Interviewer: The target is a GLPGLI family protein from Muribaculaceae: MKSILLSLIVLACSMGLNAQLRFSKSERIDISKMNIIYSHSIVDPVLSTEREEYEIMQIGDKYIKYDDYNRFRVDSVMLSVDSTSITFMEHGEIFNRFLPKSEFLIRDMKSNDINFYGKVFIDYYIYTEKLPKIDWTLTSESDTVCGFLCHKAMGRFRGRDWTAWYSEDIPINAGPWKFNGLPGVILRLVDSTGEHEFEAITINGLKFPILLTQSNNRFETNREEYNKSLTEYKMNPSGSIQGTELTPRNADGTEKQLPKRRLFHNPIEKE

The starting binder is: MSEYERAVQRAFFEVADEYLPRVSVEARYRALTIILFIAEFASREDTFNAMVKAFRALAGGGKPIPPDARRTLRAATQ

Computed backbone of the complex, before any changes:
Amino acid sequence: MKSILLSLIVLACSMGLNAQLRFSKSERIDISKMNIIYSHSIVDPVLSTEREEYEIMQIGDKYIKYDDYNRFRVDSVMLSVDSTSITFMEHGEIFNRFLPKSEFLIRDMKSNDINFYGKVFIDYYIYTEKLPKIDWTLTSESDTVCGFLCHKAMGRFRGRDWTAWYSEDIPINAGPWKFNGLPGVILRLVDSTGEHEFEAITINGLKFPILLTQSNNRFETNREEYNKSLTEYKMNPSGSIQGTELTPRNADGTEKQLPKRRLFHNPIEKE
Amino acid sequence: MSEYERAVQRAFFEVADEYLPRVSVEARYRALTIILFIAEFASREDTFNAMVKAFRALAGGGKPIPPDARRTLRAATQ
Repeated sequence: MKSILLSLIVLACSMGLNAQLRFSKSERIDISKMNIIYSHSIVDPVLSTEREEYEIMQIGDKYIKYDDYNRFRVDSVMLSVDSTSITFMEHGEIFNRFLPKSEFLIRDMKSNDINFYGKVFIDYYIYTEKLPKIDWTLTSESDTVCGFLCHKAMGRFRGRDWTAWYSEDIPINAGPWKFNGLPGVILRLVDSTGEHEFEAITINGLKFPILLTQSNNRFETNREEYNKSLTEYKMNPSGSIQGTELTPRNADGTEKQLPKRRLFHNPIEKE
Repeated sequence: MSEYERAVQRAFFEVADEYLPRVSVEARYRALTIILFIAEFASREDTFNAMVKAFRALAGGGKPIPPDARRTLRAATQ
């Protein structure tokens, strides 16, 4: 990794001349006509820990955005804030109130291109892929999810076997993450190991802006390289700081060895 | 975050707002991410030193840290 201090200086200089960006800019790319909030339960079997996160799927006329719900809440607050007067501390307090995740994706419904937006350590990335095809086996089994009649389907996606519950009463080809290909929206989705479960908890027809919040510093990559870089970081985040000017040093000037520590990481996609 | 890590964060936010008003929010958050990582994995003295180095880098590399800013950062790492 190149020097982090050099990267900080270059970024500051590039922003200082004619376009003074105090905060990440948000562009309104659509207006949602349906929003589905999912509870997302994740188990990390290595750390023997479990997390519950919340995500929102915003379905507009042109785009579907799948985002962290806390990021959606930060973005909503920021729409009402005077960006010319807010301090870094005030922005940080809003961020700390919600602790938003950095990853989101946007599907263009015409082309079925997915743009995926992510972060590894301090660097922001984008990659594009076509909406993946999932070969579902449909069943006659039914259940009710979030007040809607759903049917069970099973399929394999990127290294996991999945059970999906979809509702034809909402005839939209969409679901959590990148899941798709059923004749109705996916309202519950569970992988065979139980490590990932999505369940719709709110469905409404409210009209919210669908926002693209950009970093001026996104690197183009591909899915394989992004996933590899993220995993390497999560398995040993100390490796991302060793060799930089900020690395702690011993009295003799040599770099201190930072402890190896694994972060919570169990990706939806194993492949 | 721990109470200590929040104190470090608030101190750096305060110093950046007062002394680094032209530095972008993105550059400040990149620096803070590294500082909080050091706060978690290294000593409080290492964290103080990292904050001073980050301040100097963001301020243009050649300027000494103002005494009031240094005091604020030191207090957070005590």

Every structure and outcome here is a computed prediction, not a laboratory measurement.

The first mutant has methionine in place of Ala50, a residue in the binder's third helix that only grazes target Leu246. Would it outcompete the starting design?

Designer: Yes, it is predicted to, and it becomes the running best. Met50 packs against Leu246, probably because its longer, flexible side chain spans a gap that alanine leaves open.

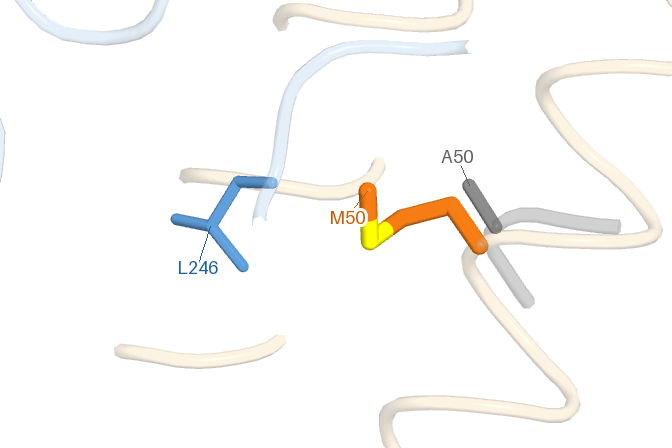
Methionine (orange) in place of Ala50 (gray), with target Leu246 (blue). Only one of the repeated predictions is pictured each time, with dashes for its possible hydrogen bonds; the description keeps to bonds found in a majority of the models.

Interviewer: In the binder's second helix, Phe37 rests against target Phe121, Pro237, Ser238 and Ile241. How is binding affected by leucine in its place?

Designer: Positively, in the prediction, so Leu37 stays. It keeps all those partners except Ser238, which binder Phe41 picks up, while binder Ile38 reaches target Ile241. A smaller hydrophobic residue may let its neighbours settle closer.

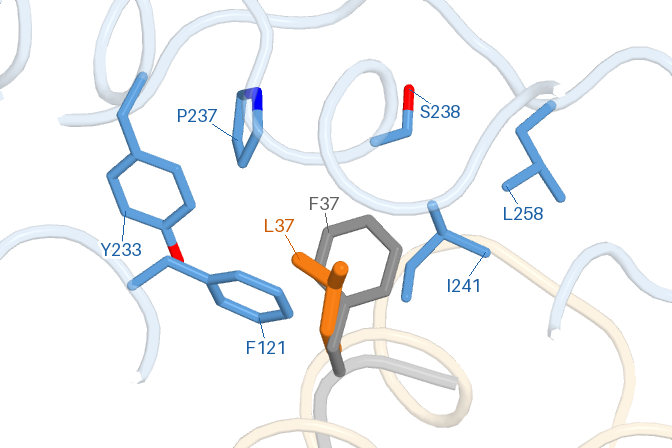
Leucine in place of Phe37, with target Phe121, Pro237, Ser238 and Ile241.

Interviewer: Binder Lys53, in the third helix, hydrogen-bonds to the backbone of target Glu245. Would phenylalanine in its place disrupt binding?

Designer: No, predicted binding looks undisturbed. The ring lies against target Leu5 and Leu246, which may offset the lost hydrogen bond. With no net gain, Lys53 remains.

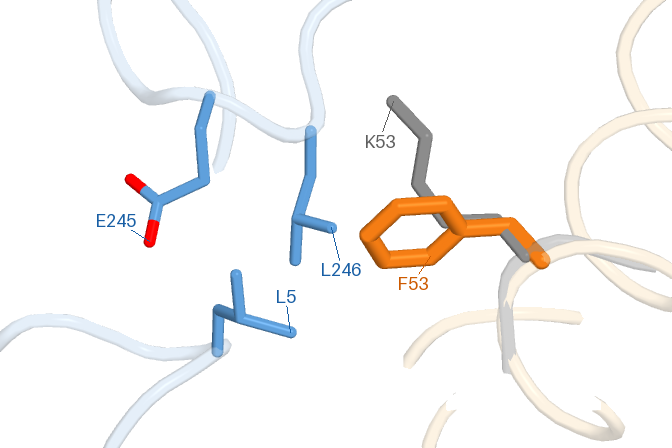
Phenylalanine in place of Lys53, with target Leu5, Glu245 and Leu246.

Interviewer: Arg22, in a binder loop, just brushes target Gly16. True or false: with glycine in place of Arg22, the binder falls behind the running best.

Designer: False; it is expected to bind about as well. Glycine only skims target Met15 and Ala19, so neither residue seems to contribute much. The running best keeps its arginine.

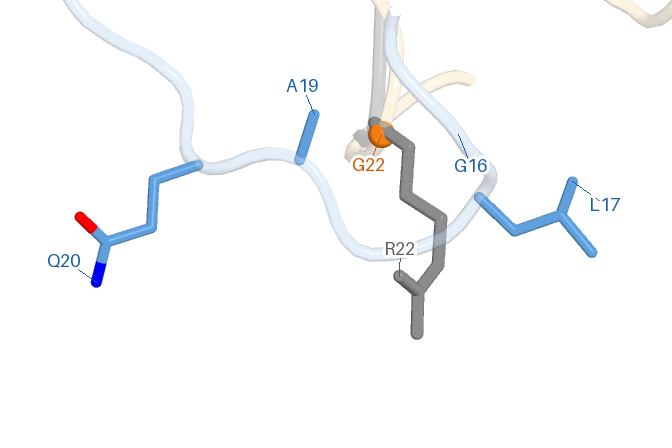
Glycine in place of binder Arg22, with target Gly16, Leu17, Ala19 and Gln20.

Interviewer: Tyr29, in the binder's second helix, touches target Phe88 and His91 and hydrogen-bonds to the histidine. Suppose serine takes its place. Is that an upgrade?

Designer: No, a predicted downgrade, so Tyr29 stays. Serine makes only faint contact with target Lys119 and Tyr124, and binder Arg30 loses its salt bridge to target Asp123. Serine has a hydroxyl too, but apparently lacks the reach and packing surface of the ring.

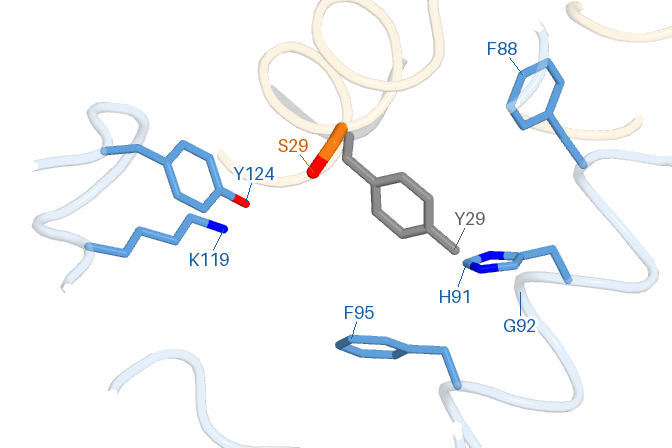
Serine in place of Tyr29, with target Phe88, His91, Lys119 and Tyr124.

Interviewer: Asp46, in the binder's third helix, sits against target Pro248 and forms a salt bridge with target Lys256. Does phenylalanine in its place enhance affinity?

Designer: No, predicted affinity is greatly diminished, and Asp46 is retained. The ring meets target Leu246, Thr247 and Pro248, but the salt bridge is gone. The added packing seems a poor substitute for pairing with the lysine's charge.

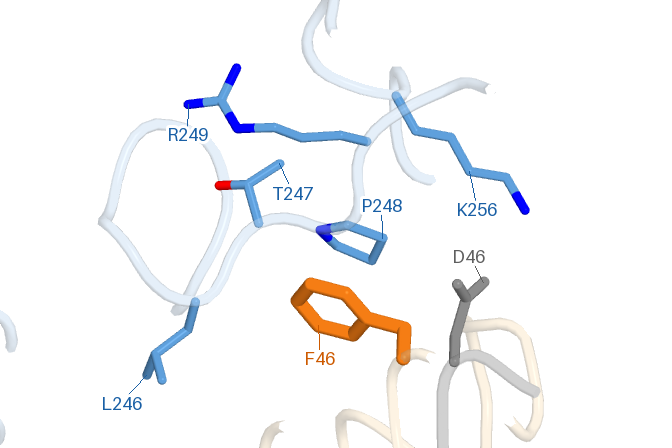
Phenylalanine in place of Asp46, with target Leu246, Thr247, Pro248 and Lys256.

Interviewer: Asp17, in the binder's first helix, contacts target Thr87 and Phe88 and hydrogen-bonds to the backbone of Phe88 and Met89. Would a mutant with tyrosine in its place outcompete the running best?

Designer: No, it is predicted to lose by a wide margin and is dropped. Tyrosine merely leans on Met89. Those backbone groups lie at the start of a target helix, where exposed amides welcome a negative charge, so aspartate probably provides a cap that tyrosine cannot.

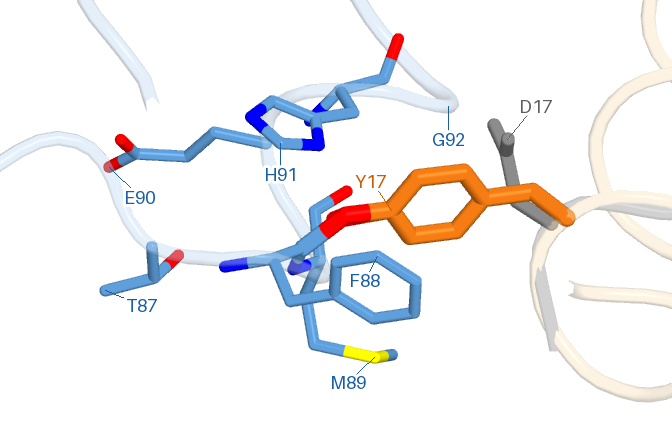
Tyrosine in place of Asp17, with the old binder laid onto the new pose beside target Thr87, Phe88 and Met89.

Interviewer: Back in the second helix, binder Leu37 touches target Phe121, Pro237 and Ile241. How does isoleucine in its place affect binding?

Designer: Negatively, as modelled, so leucine stays. Isoleucine keeps Phe121 and Ile241 but trades Pro237 for target Tyr233. Since leucine also beats phenylalanine, shape seems to matter beyond hydrophobicity, and branching next to the backbone may fit less well.

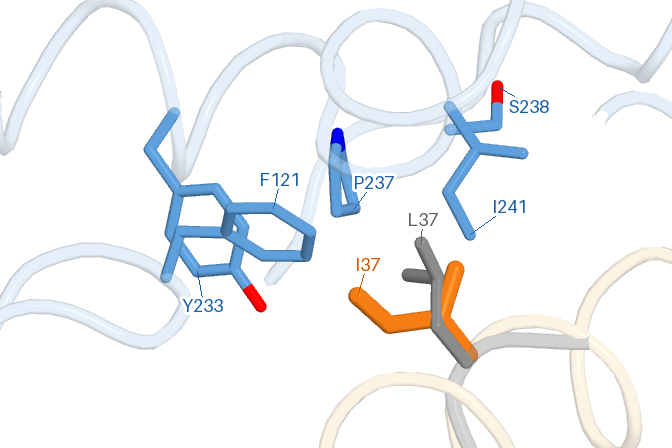
Isoleucine in place of Leu37, with target Phe121, Tyr233, Pro237 and Ile241.

Interviewer: Val25, early in the binder's second helix, contacts target Phe23 and Phe88. Would phenylalanine in its place disrupt binding?

Designer: No, it enhances predicted binding and joins the running best. Phe25 keeps both partners and adds target Arg22, Ile86, Thr87 and His91. The ring likely fills a pocket that valine only partly occupies.

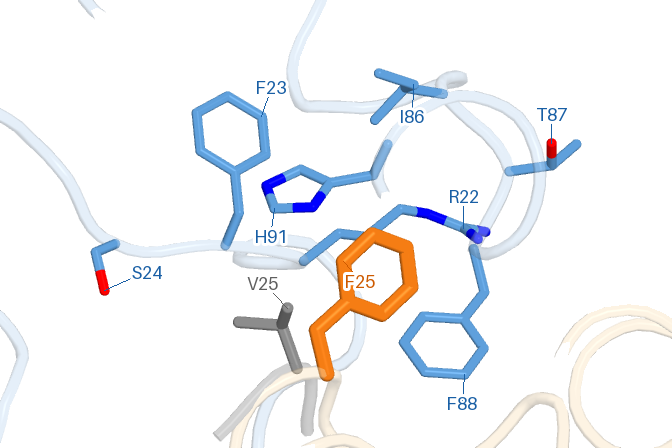
Phenylalanine in place of Val25, with target Arg22, Phe23, Ile86, Thr87, Phe88 and His91.

Interviewer: Ala16, in the binder's first helix, touches target Phe88. True or false: with leucine in place of Ala16, the binder no longer binds as well as the running best.

Designer: True, it is predicted to bind far less well, and the running best stands. Leucine still touches Phe88, but binder Phe12 no longer does. Binder Arg10 loses its salt bridge to target Glu93, and binder Tyr29 its hydrogen bond to target Gly92. With these neighbours, leucine may overcrowd the space around Phe88.

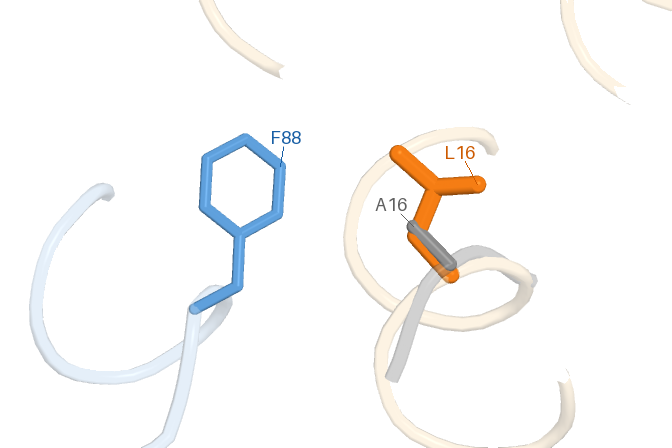
Leucine in place of Ala16, with target Phe88.

Interviewer: Suppose a mutant combines leucine in place of Ala16 with alanine in place of Arg28, in the binder's second helix. Both old residues touch target Phe88. Is that an upgrade?

Designer: Yes, a predicted upgrade, and both mutations carry forward. Both new residues contact Phe88, as binder Val23 now does, and hydrogen bonds appear from binder Gln9 to target Gly92 and from binder Pro21 to target Arg22. Given how leucine fares alone, removing the bulky arginine plausibly makes room for it. Ala28 is untested on its own, so the gain belongs to the pair.

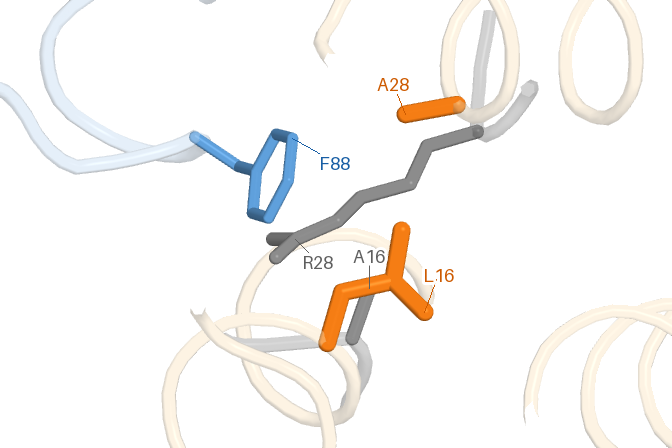
Leucine in place of Ala16 and alanine in place of Arg28, with target Phe88.

Interviewer: Phe13, in the binder's first helix, lies against target Phe88 and Gly92. Does leucine in its place enhance affinity over the running best?

Designer: No, computed affinity is diminished, so Phe13 remains. Leucine touches target Phe88 and Met89 but misses Gly92, and binder Gln9 loses its hydrogen bond there. Glycine leaves a flat patch on a helix, which a ring probably covers better.

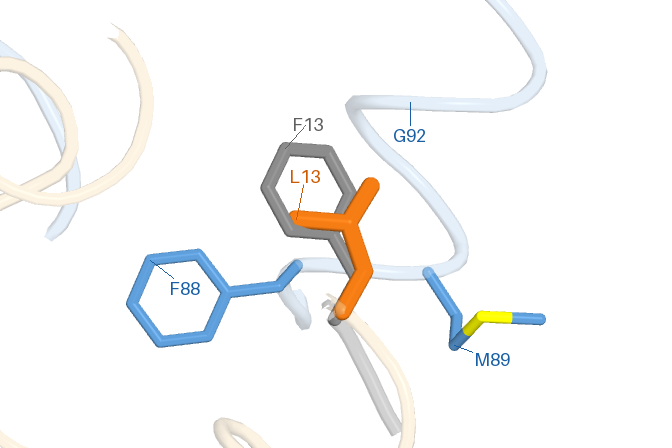
Leucine in place of Phe13, with target Phe88, Met89 and Gly92.

Interviewer: Take valine in place of that same Phe13, plus tryptophan in place of Arg10, a neighbour on the binder helix that contacts target Met89. Would this outcompete the running best?

Designer: No, it is expected to lose heavily, and neither mutation is kept. Trp10 still touches Met89, while Val13 meets target Phe88 and Met89 but misses Gly92. That echoes the leucine mutant, though the two mutations' shares of the loss cannot be separated.

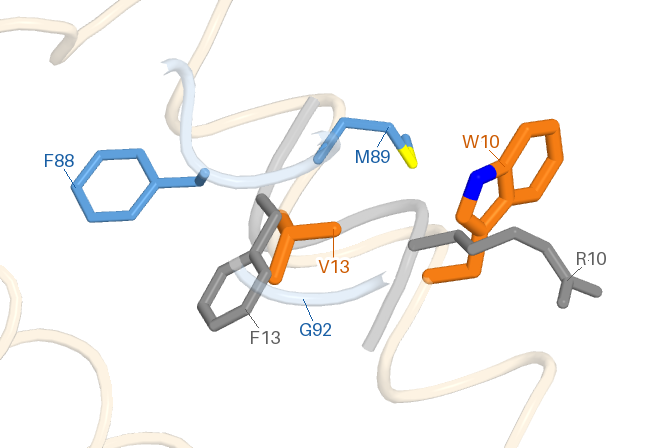
Tryptophan in place of Arg10 and valine in place of Phe13, with target Phe88, Met89 and Gly92.

Interviewer: Arg30, in the binder's second helix, touches target Ile122, hydrogen-bonds to its backbone and forms a salt bridge with target Asp123. How is binding affected by alanine in its place?

Designer: It isn't, really, in the prediction, so Arg30 stays. Alanine keeps the Ile122 contact and loses both polar links. Binder Glu26 and Ala27 gain contact with target Leu11, and Glu26 hydrogen-bonds to target Ser24, which may compensate.

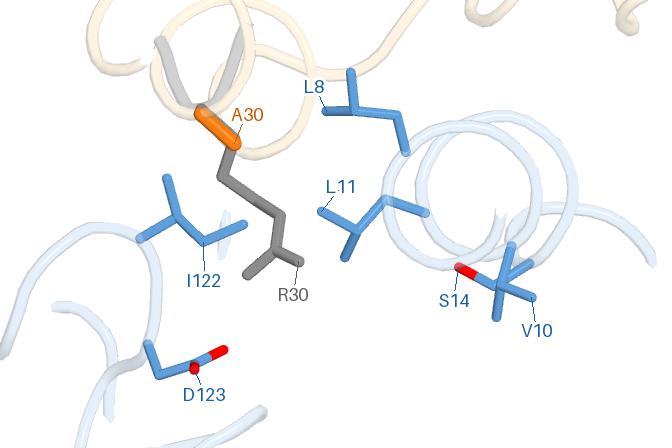
Alanine in place of Arg30, with target Leu11, Ile122 and Asp123.

Interviewer: Gln9, in the binder's first helix, hydrogen-bonds to the backbone of target Gly92. Would glutamate in its place disrupt binding?

Designer: No, modelled binding looks much the same, and the running best is unchanged. Glutamate bonds to target Asn96 instead, apparently an even exchange.

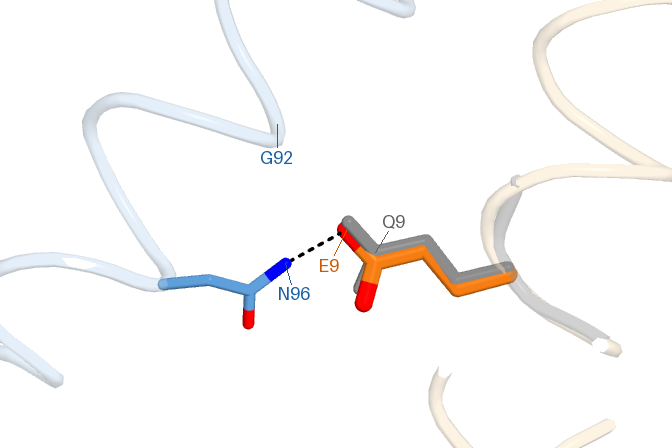
Glutamate in place of Gln9, with target Gly92 and Asn96.

Interviewer: Which design is best overall?

Designer: The one carrying Leu16, Phe25, Ala28, Leu37 and Met50. It is predicted to bind far better than the start, with a confidently modelled interface: MSEYERAVQRAFFEVLDEYLPRVSFEAAYRALTIILLIAEFASREDTFNMMVKAFRALAGGGKPIPPDARRTLRAATQ

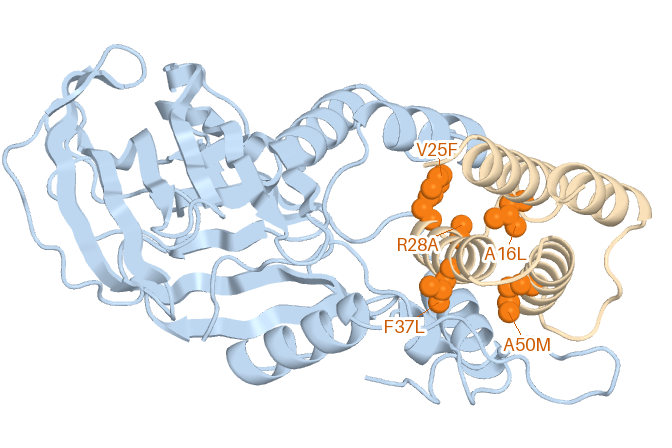
The final complex, with the target pale blue, the binder pale orange and the side chains that differ from the start as orange spheres.

Interviewer: What does this target want from a binder?

Designer: The predictions favor close hydrophobic packing in two regions. Around target Phe88, His91 and Gly92, they favor aromatic rings at binder positions 13, 25 and 29, and leucine at 16 when paired with alanine at 28. Across target Phe121, Ile241 and Leu246, they favor leucine at binder position 37 and methionine's reach at 50.

They also favor two binder aspartates: Asp17 against the start of a target helix, and Asp46 beside target Lys256. Binder positions 9, 22, 30 and 53 each tolerate the one substitution tried, so not every polar contact looks essential.

The changes to avoid, by these predictions, are trading either aspartate for an aromatic ring, shrinking the binder's Phe13 or Tyr29, putting phenylalanine or isoleucine at 37, and enlarging position 16 while Arg28 remains.